# Fitting two helices to a surface of acids and aromatic rings

This site on a DUF2691 family protein from Eubacteriales poses a mixed chemical problem. Tyrosine and phenylalanine rings sit among aspartates and glutamates, so a binder must cover greasy surface without leaving nearby charges cut off from both water and partners. The starting point is a 63-residue minibinder that meets the site with two helices.

Target sequence: MKNMGLSFEIPNKYGTYLSEILNPLPYTEFQWLIEDDEIYKIINGEFLDEGLFHNTNNVITGNELYKIATSCSQYLIFVTLRAFNKKENIVPVGNYQEFLDSDCQIILGVYDCSYVMLWFKNTSLTSLMFNYIQKKGFNNLKYITEYELIKGKYRIV

Starting binder: MEVKDMTKEELKEALKELEKIRKKERDIYMEYKDNLTEEQKKEYKKIRKELAKRIIELQEALQ

All structures and outcomes here come from computation, not measurement. Each round tests one or two substitutions against the current lead, and they carry forward only if they improve on it. Residues belong to the binder unless assigned to the target.

## The lysines of helix 2

Problem, round 1: Lys53 rests against target Phe47 and forms a salt bridge with target Asp49. Does the binder bind better with Lys53Asn?

Solution: No, it is predicted to bind far worse. Asparagine keeps the ring contact but loses the salt bridge, which probably explains the drop.

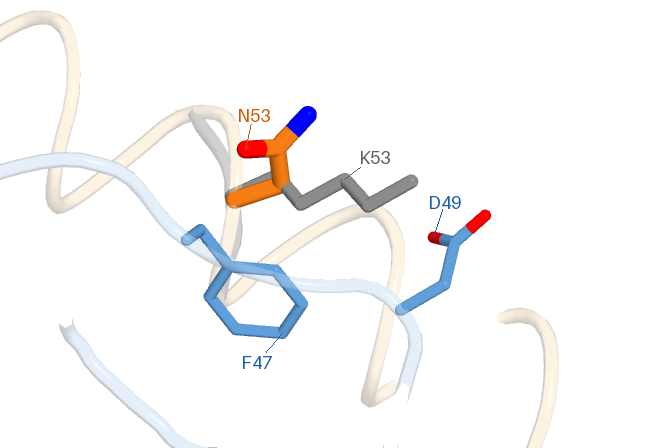
Lys53Asn beside target Phe47 and Asp49, with the old side chain gray, the new one orange and target residues blue. Here and below, any dashes link polar atoms that lie close in one sampled model; the discussion ignores those that don't recur across predictions.

Problem, round 2: Lys45 lies against target Glu38. Should Lys45Tyr be avoided?

Solution: Yes, predicted binding drops sharply. The complex cannot be modelled reliably, leaving no new contacts to interpret. Perhaps this acidic neighborhood prefers a positive side chain.

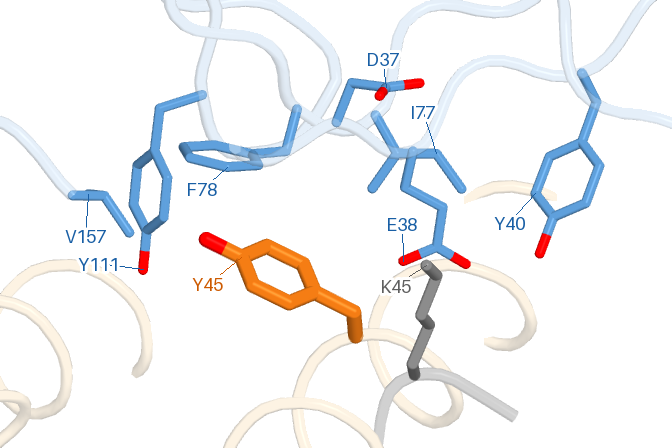
Lys45Tyr with target residues including Asp37, Glu38 and Tyr40.

## Across both helices

Problem, round 3: On helix 1, Glu19 hydrogen-bonds to target Asn12, and Arg26 makes a close salt bridge with target Asp112. Claim: Glu19Leu with Arg26Lys beats the current lead. Agree or disagree?

Solution: Disagree; it is expected to bind far worse. No dependable structure emerges, and this round cannot divide the blame between the substitutions.

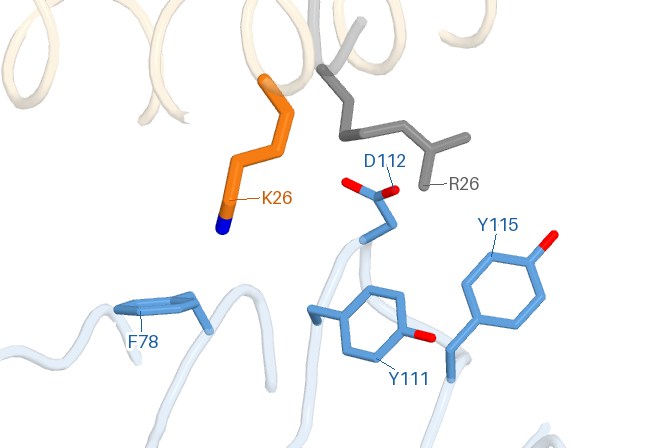
Arg26Lys with target Phe78, Tyr111, Asp112 and Tyr115.

Problem, round 4: Met30 on helix 1 contacts target Val157, while Ile55 on helix 2 grazes target Tyr75. Is binding better with Met30Trp and Ile55Val?

Solution: No, the prediction is about the same. Trp30 adds target Phe78 to its contacts, and Val55 stays peripheral. Lys33 now sits near target Arg155, where repulsion may offset the extra packing.

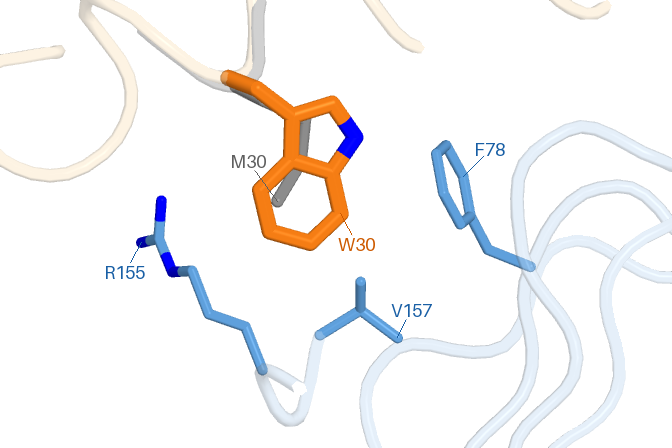
Met30Trp with target Phe78, Arg155 and Val157.

Problem, round 5: Lys45Glu reverses the charge lying against target Glu38. Should it be avoided?

Solution: Yes, computed binding falls steeply. Glu45 makes a backbone hydrogen bond with target Tyr40, but Arg48 leaves target Phe78, and Lys49 shifts its hydrogen bond from the backbone of target Asp49 to that of target Leu48. As with tyrosine, losing a positive charge near acids is a plausible cause.

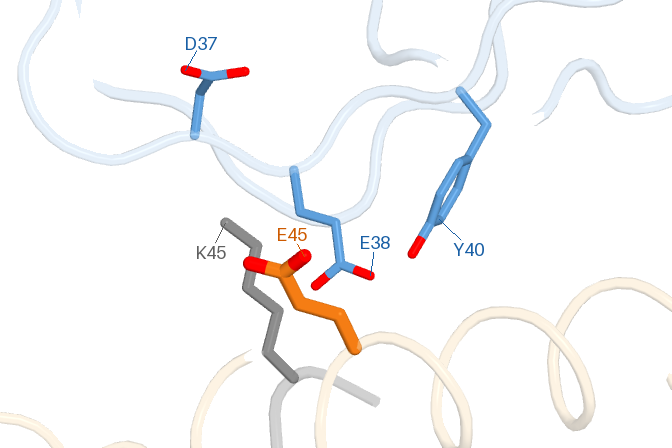
Lys45Glu with target Asp37, Glu38 and Tyr40.

Problem, round 6: Arg26 and Lys53 form salt bridges with target Asp112 and Asp49, respectively. Claim: Arg26Lys with Lys53Glu makes a better binder. Agree or disagree?

Solution: Disagree; modelled binding is much weaker. Lys26 only brushes target Asp112, Glu53 keeps just target Phe47, and Lys49 loosens its hold on target Asp49. Putting an acid near that aspartate probably hurts, consistent with round 1, though either substitution could contribute.

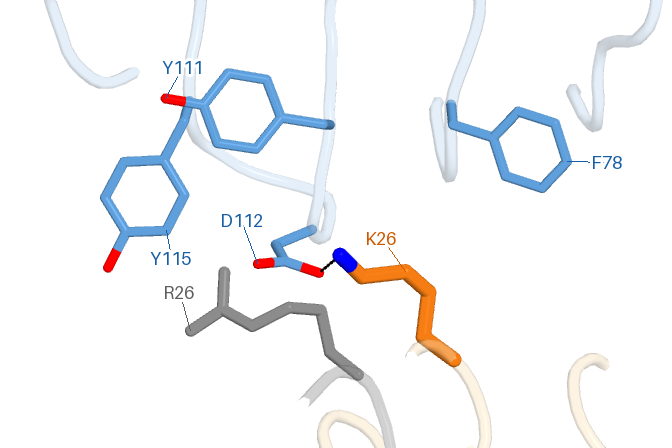
Arg26Lys near target Phe78, Tyr111, Asp112 and Tyr115.

Problem, round 7: Arg26 both touches target Asp112 and pairs with its charge. Does the binder do better with Arg26Phe?

Solution: Yes, predicted binding improves, and this becomes the current lead. Phe26 nestles against target Phe78, Tyr111 and Asp112, and Tyr29 also reaches target Phe78. Aromatic packing apparently more than repays the lost salt bridge, a compensation lysine cannot offer.

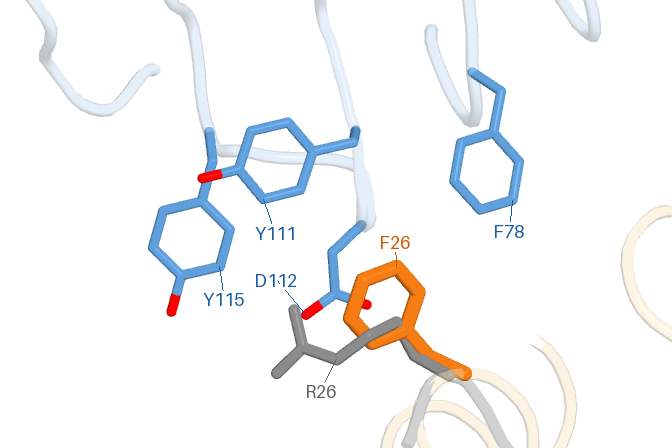
Arg26Phe with target Phe78, Tyr111, Asp112 and Tyr115.

## Around the rim and the acidic loops

Problem, round 8: Lys33, late in helix 1, skims target Val157. Should Lys33His be avoided?

Solution: Not necessarily; it is predicted to be neutral. His33 sits more fully against the valine, but this edge contact seems to matter little.

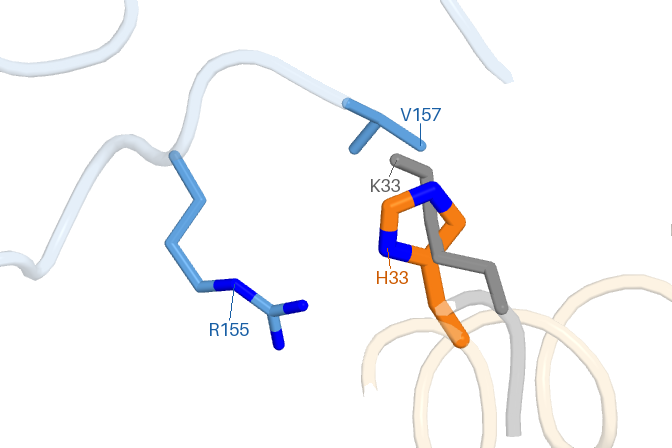
Lys33His with target Arg155 and Val157.

Problem, round 9: Lys49 lies across target Tyr40, Phe47 and Asp49, forming a salt bridge with the aspartate and a hydrogen bond to its backbone. Ile55 grazes target Tyr75. Claim: Lys49His with Ile55Tyr beats the current lead. Agree or disagree?

Solution: Disagree; computed binding is about equal. His49 keeps the packing without either polar link. Tyr55 meets target Asn12, which loses its hydrogen bond with Glu19. Gains and losses may cancel.

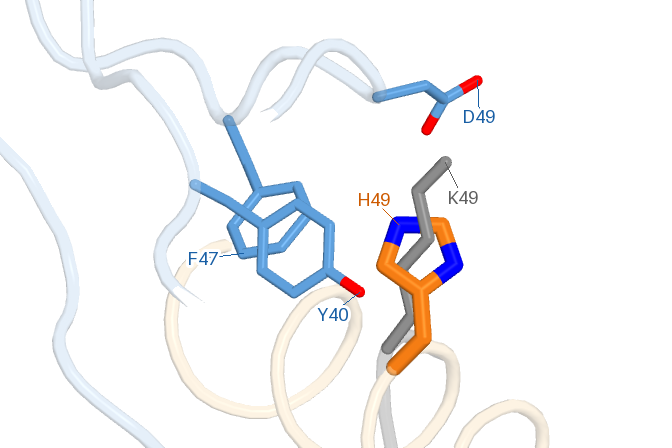
Lys49His with target Tyr40, Phe47 and Asp49.

Problem, round 10: Lys23 on helix 1 has no lasting partner, and Lys33 skims target Val157. Is binding better with Lys23His and Lys33His?

Solution: No, it is expected to stay about the same. His23 hydrogen-bonds to target Asp112, His33 leans on target Val157, and Lys45 pairs with target Asp36. The contacts do not explain why these additions bring no gain.

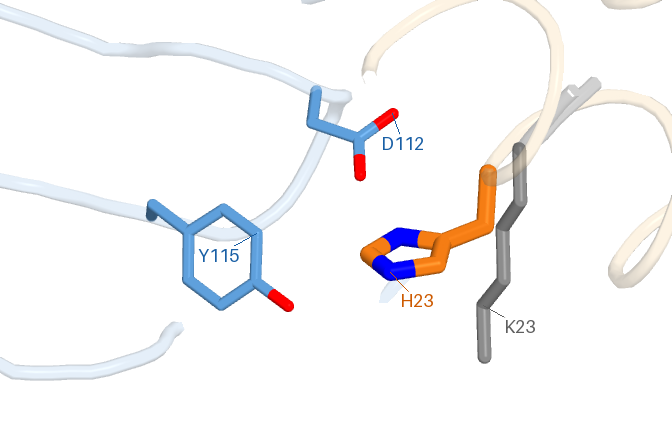
Lys23His with target Asp112 and Tyr115.

Problem, round 11: Ile55 makes only glancing contact with target Tyr75. Should Ile55Tyr alone be avoided?

Solution: Not necessarily; modelled binding holds level. Tyr55 touches and hydrogen-bonds to target Asn12, and Ala52 reaches target Ile77, but Tyr29 leaves target Phe78. Position 55 appears tolerant.

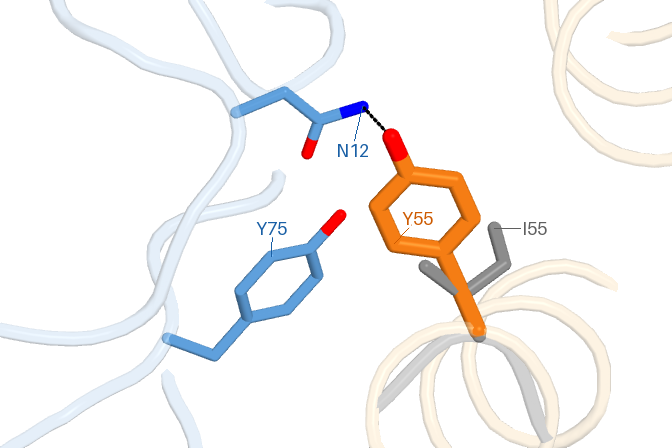
Ile55Tyr with target Asn12 and Tyr75.

Problem, round 12: Glu19 hydrogen-bonds to target Asn12, while Lys49 engages target Tyr40, Phe47 and Asp49. Claim: Glu19Pro with Lys49Leu improves on the current lead. Agree or disagree?

Solution: Disagree; predicted binding is far worse. Pro19 has no stable partner, and Leu49 keeps both rings but loses target Asp49, which histidine still touches in round 9. Proline may also distort helix 1, but the two effects cannot be separated.

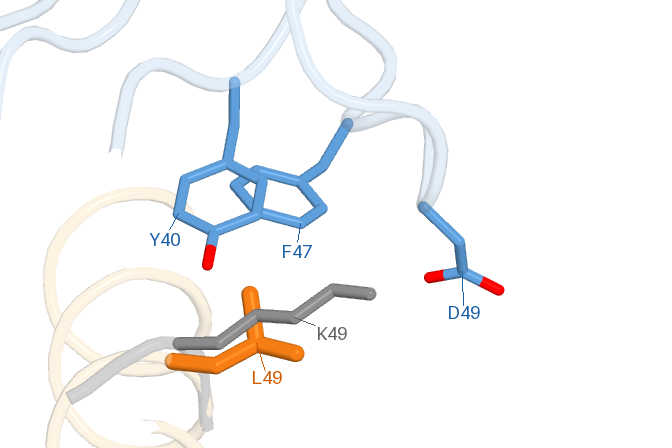
Lys49Leu with target Tyr40, Phe47 and Asp49.

## The target's strands and its Asn12 loop

Problem, round 13: Arg48 on helix 2 forms a salt bridge with target Glu38 and rests on target Ile77 and Phe78. Does the binder bind better with Arg48Tyr?

Solution: No, computed binding is much worse. Tyr48 retains only target Ile77, and Ile56 loses target Ile42. This position probably needs a flexible, positive side chain that can reach an acid.

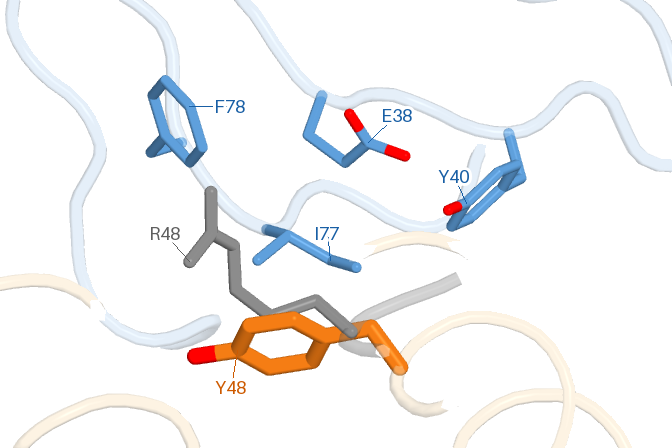
Arg48Tyr with target Glu38, Tyr40, Ile77 and Phe78.

Problem, round 14: Arg48 pairs with target Glu38, and Ile56, two turns along, contacts target Tyr14, Ile42 and Tyr75. Should Arg48Lys with Ile56Leu be avoided?

Solution: Not necessarily; the pair is predicted to be neutral. Lys48 touches target Phe78 and finds another salt bridge, with target Asp112. Leu56 sits against target Tyr14 and Phe47. Keeping the charge may be what distinguishes lysine from tyrosine at position 48.

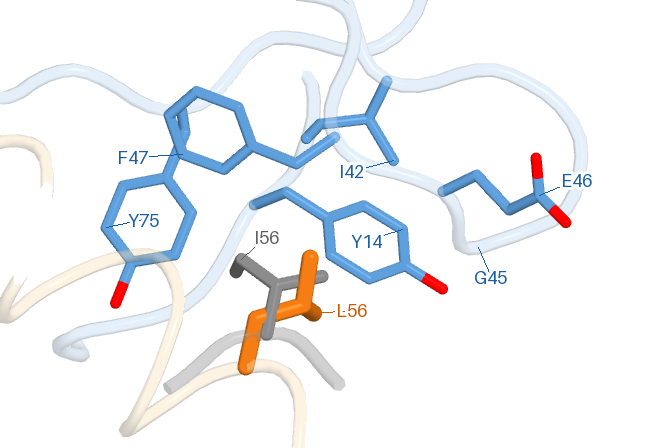
Ile56Leu with target residues including Tyr14, Ile42, Phe47 and Tyr75.

Problem, round 15: Ile56 fits among target Tyr14, Ile42 and Tyr75. Claim: Ile56Leu alone beats the current lead. Agree or disagree?

Solution: Disagree; it is expected to bind worse. Leucine again trades target Ile42 and Tyr75 for target Phe47, and Glu60 no longer rests on target Tyr14. Isoleucine's branching seems to fit better, which suggests that Lys48 offsets a cost in round 14.

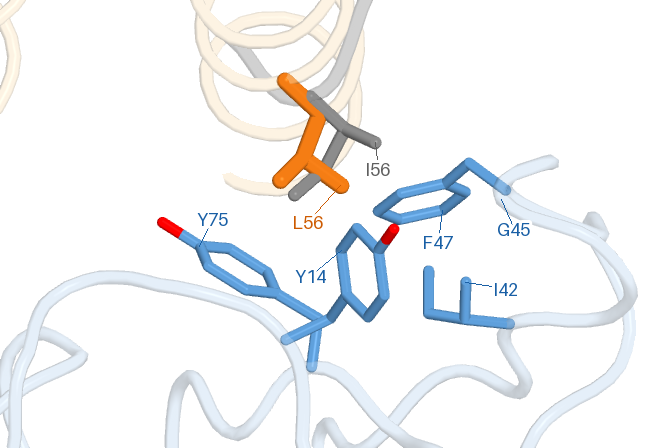
Ile56Leu among target residues including Tyr14, Ile42, Phe47 and Tyr75.

Problem, round 16: Gln59, near the end of helix 2, hydrogen-bonds to the backbone of target Asn12. Is binding better with Gln59Asn?

Solution: No, the prediction is far worse. Asn59 hardly reaches that residue, and Tyr29 and Ile56 each lose a contact. One methylene shorter, the amide probably cannot span the gap.

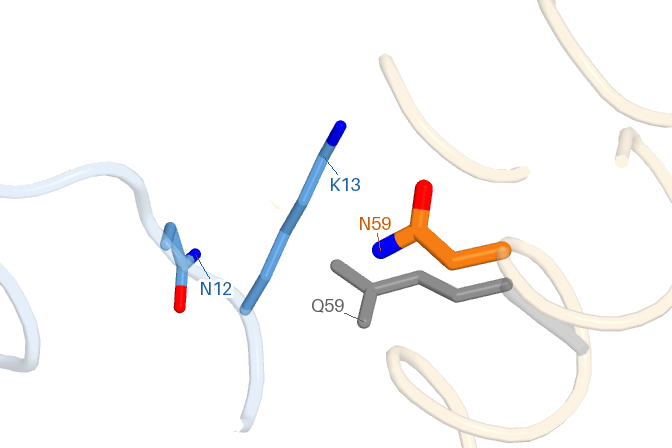
Gln59Asn with target Asn12 and Lys13.

Problem, round 17: Glu19 also hydrogen-bonds to target Asn12. Should Glu19Leu alone be avoided?

Solution: Yes, modelled binding drops. Leu19 merely brushes the asparagine. Like proline, its side chain cannot hydrogen-bond, a likely reason for the loss.

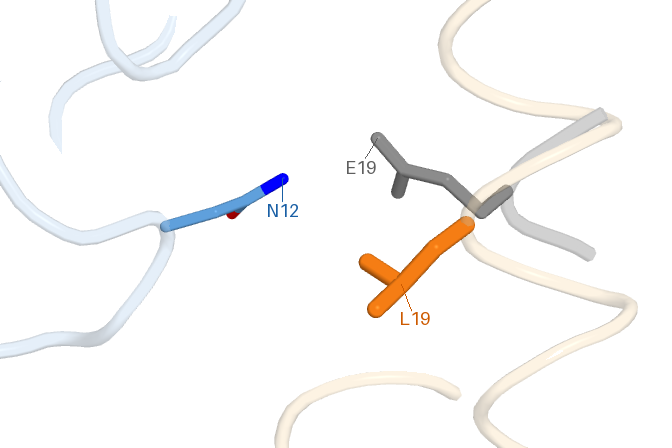
Glu19Leu with target Asn12.

Problem, round 18: On helix 2, Ala52 touches target Phe47 and Tyr75, while Glu60 contacts and hydrogen-bonds to target Tyr14. Claim: Ala52Met with Glu60Asp makes a better binder. Agree or disagree?

Solution: Agree; it is predicted to bind better, and both substitutions join Phe26 in the current lead. Met52 spans target Tyr40, Tyr75 and Ile77, and Asp60 preserves both links to target Tyr14. Phe26 and Met30 gain packing, though a few contacts elsewhere lapse. Fuller hydrophobic contact is a plausible reason, but neither substitution is tested alone.

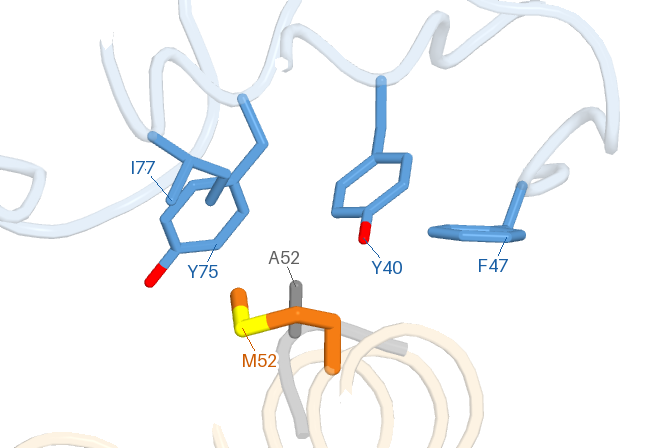
Ala52Met with target Tyr40, Phe47, Tyr75 and Ile77.

## Helix 1 near the turn

Problem, round 19: Lys33 now forms a salt bridge with target Asp36, while Asn35 has no consistent partner. Is binding better with Lys33His and Asn35Glu?

Solution: No, computed binding is far worse. His33 only grazes target Asp36, and Glu35 remains unengaged. Other salt bridges rearrange, and Phe26 and Met30 lose some packing. Lys33His, neutral earlier, may cost more now that it breaks a salt bridge, or the added acid may be responsible.

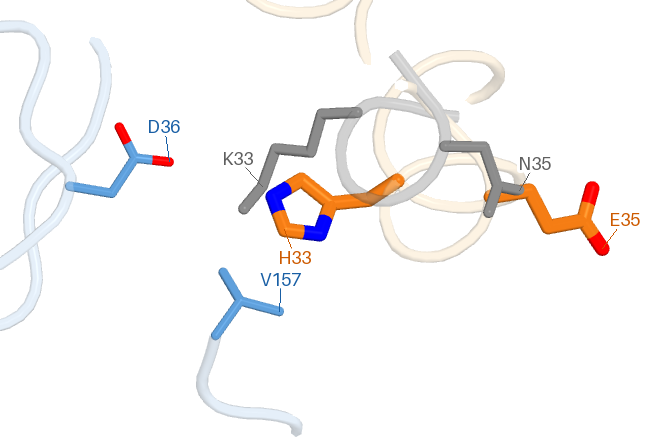
Lys33His and Asn35Glu with target Asp36 and Val157.

## The whole interface

The best design comes from round 18. It carries Arg26Phe, Ala52Met and Glu60Asp and is predicted to bind far better than the starting binder.

Final binder: MEVKDMTKEELKEALKELEKIRKKEFDIYMEYKDNLTEEQKKEYKKIRKELMKRIIELQDALQ

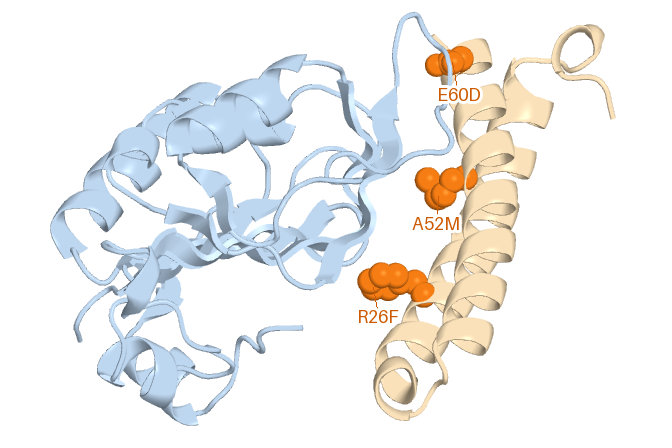
The final complex, with the target pale blue, the binder pale orange and the side chains changed by Arg26Phe, Ala52Met and Glu60Asp as orange spheres.

For this target, the predictions favor a hydrophobic center: phenylalanine at 26 against target Phe78 and Tyr111, isoleucine at 56 against target Tyr14 and Tyr75, and methionine at 52, tested only alongside aspartate at 60. Around it, they favor hydrogen bonds from Glu19 and Gln59 to target Asn12, and from an acid at 60 to target Tyr14.

They also favor positive side chains at 45, 48 and 53, although of these only Arg48 makes a salt bridge in the final model. Position 49 seems to suit a residue that covers target Tyr40 and Phe47 while still reaching target Asp49. Position 55 is forgiving, while Lys33 is safest kept once it pairs with target Asp36.

The changes to avoid, by these predictions, are removing those positive charges, shortening Gln59, and placing leucine alone at 19 or 56. An aromatic ring is expected to help at 26, where it meets the target's own rings, and to hurt at 45 and 48.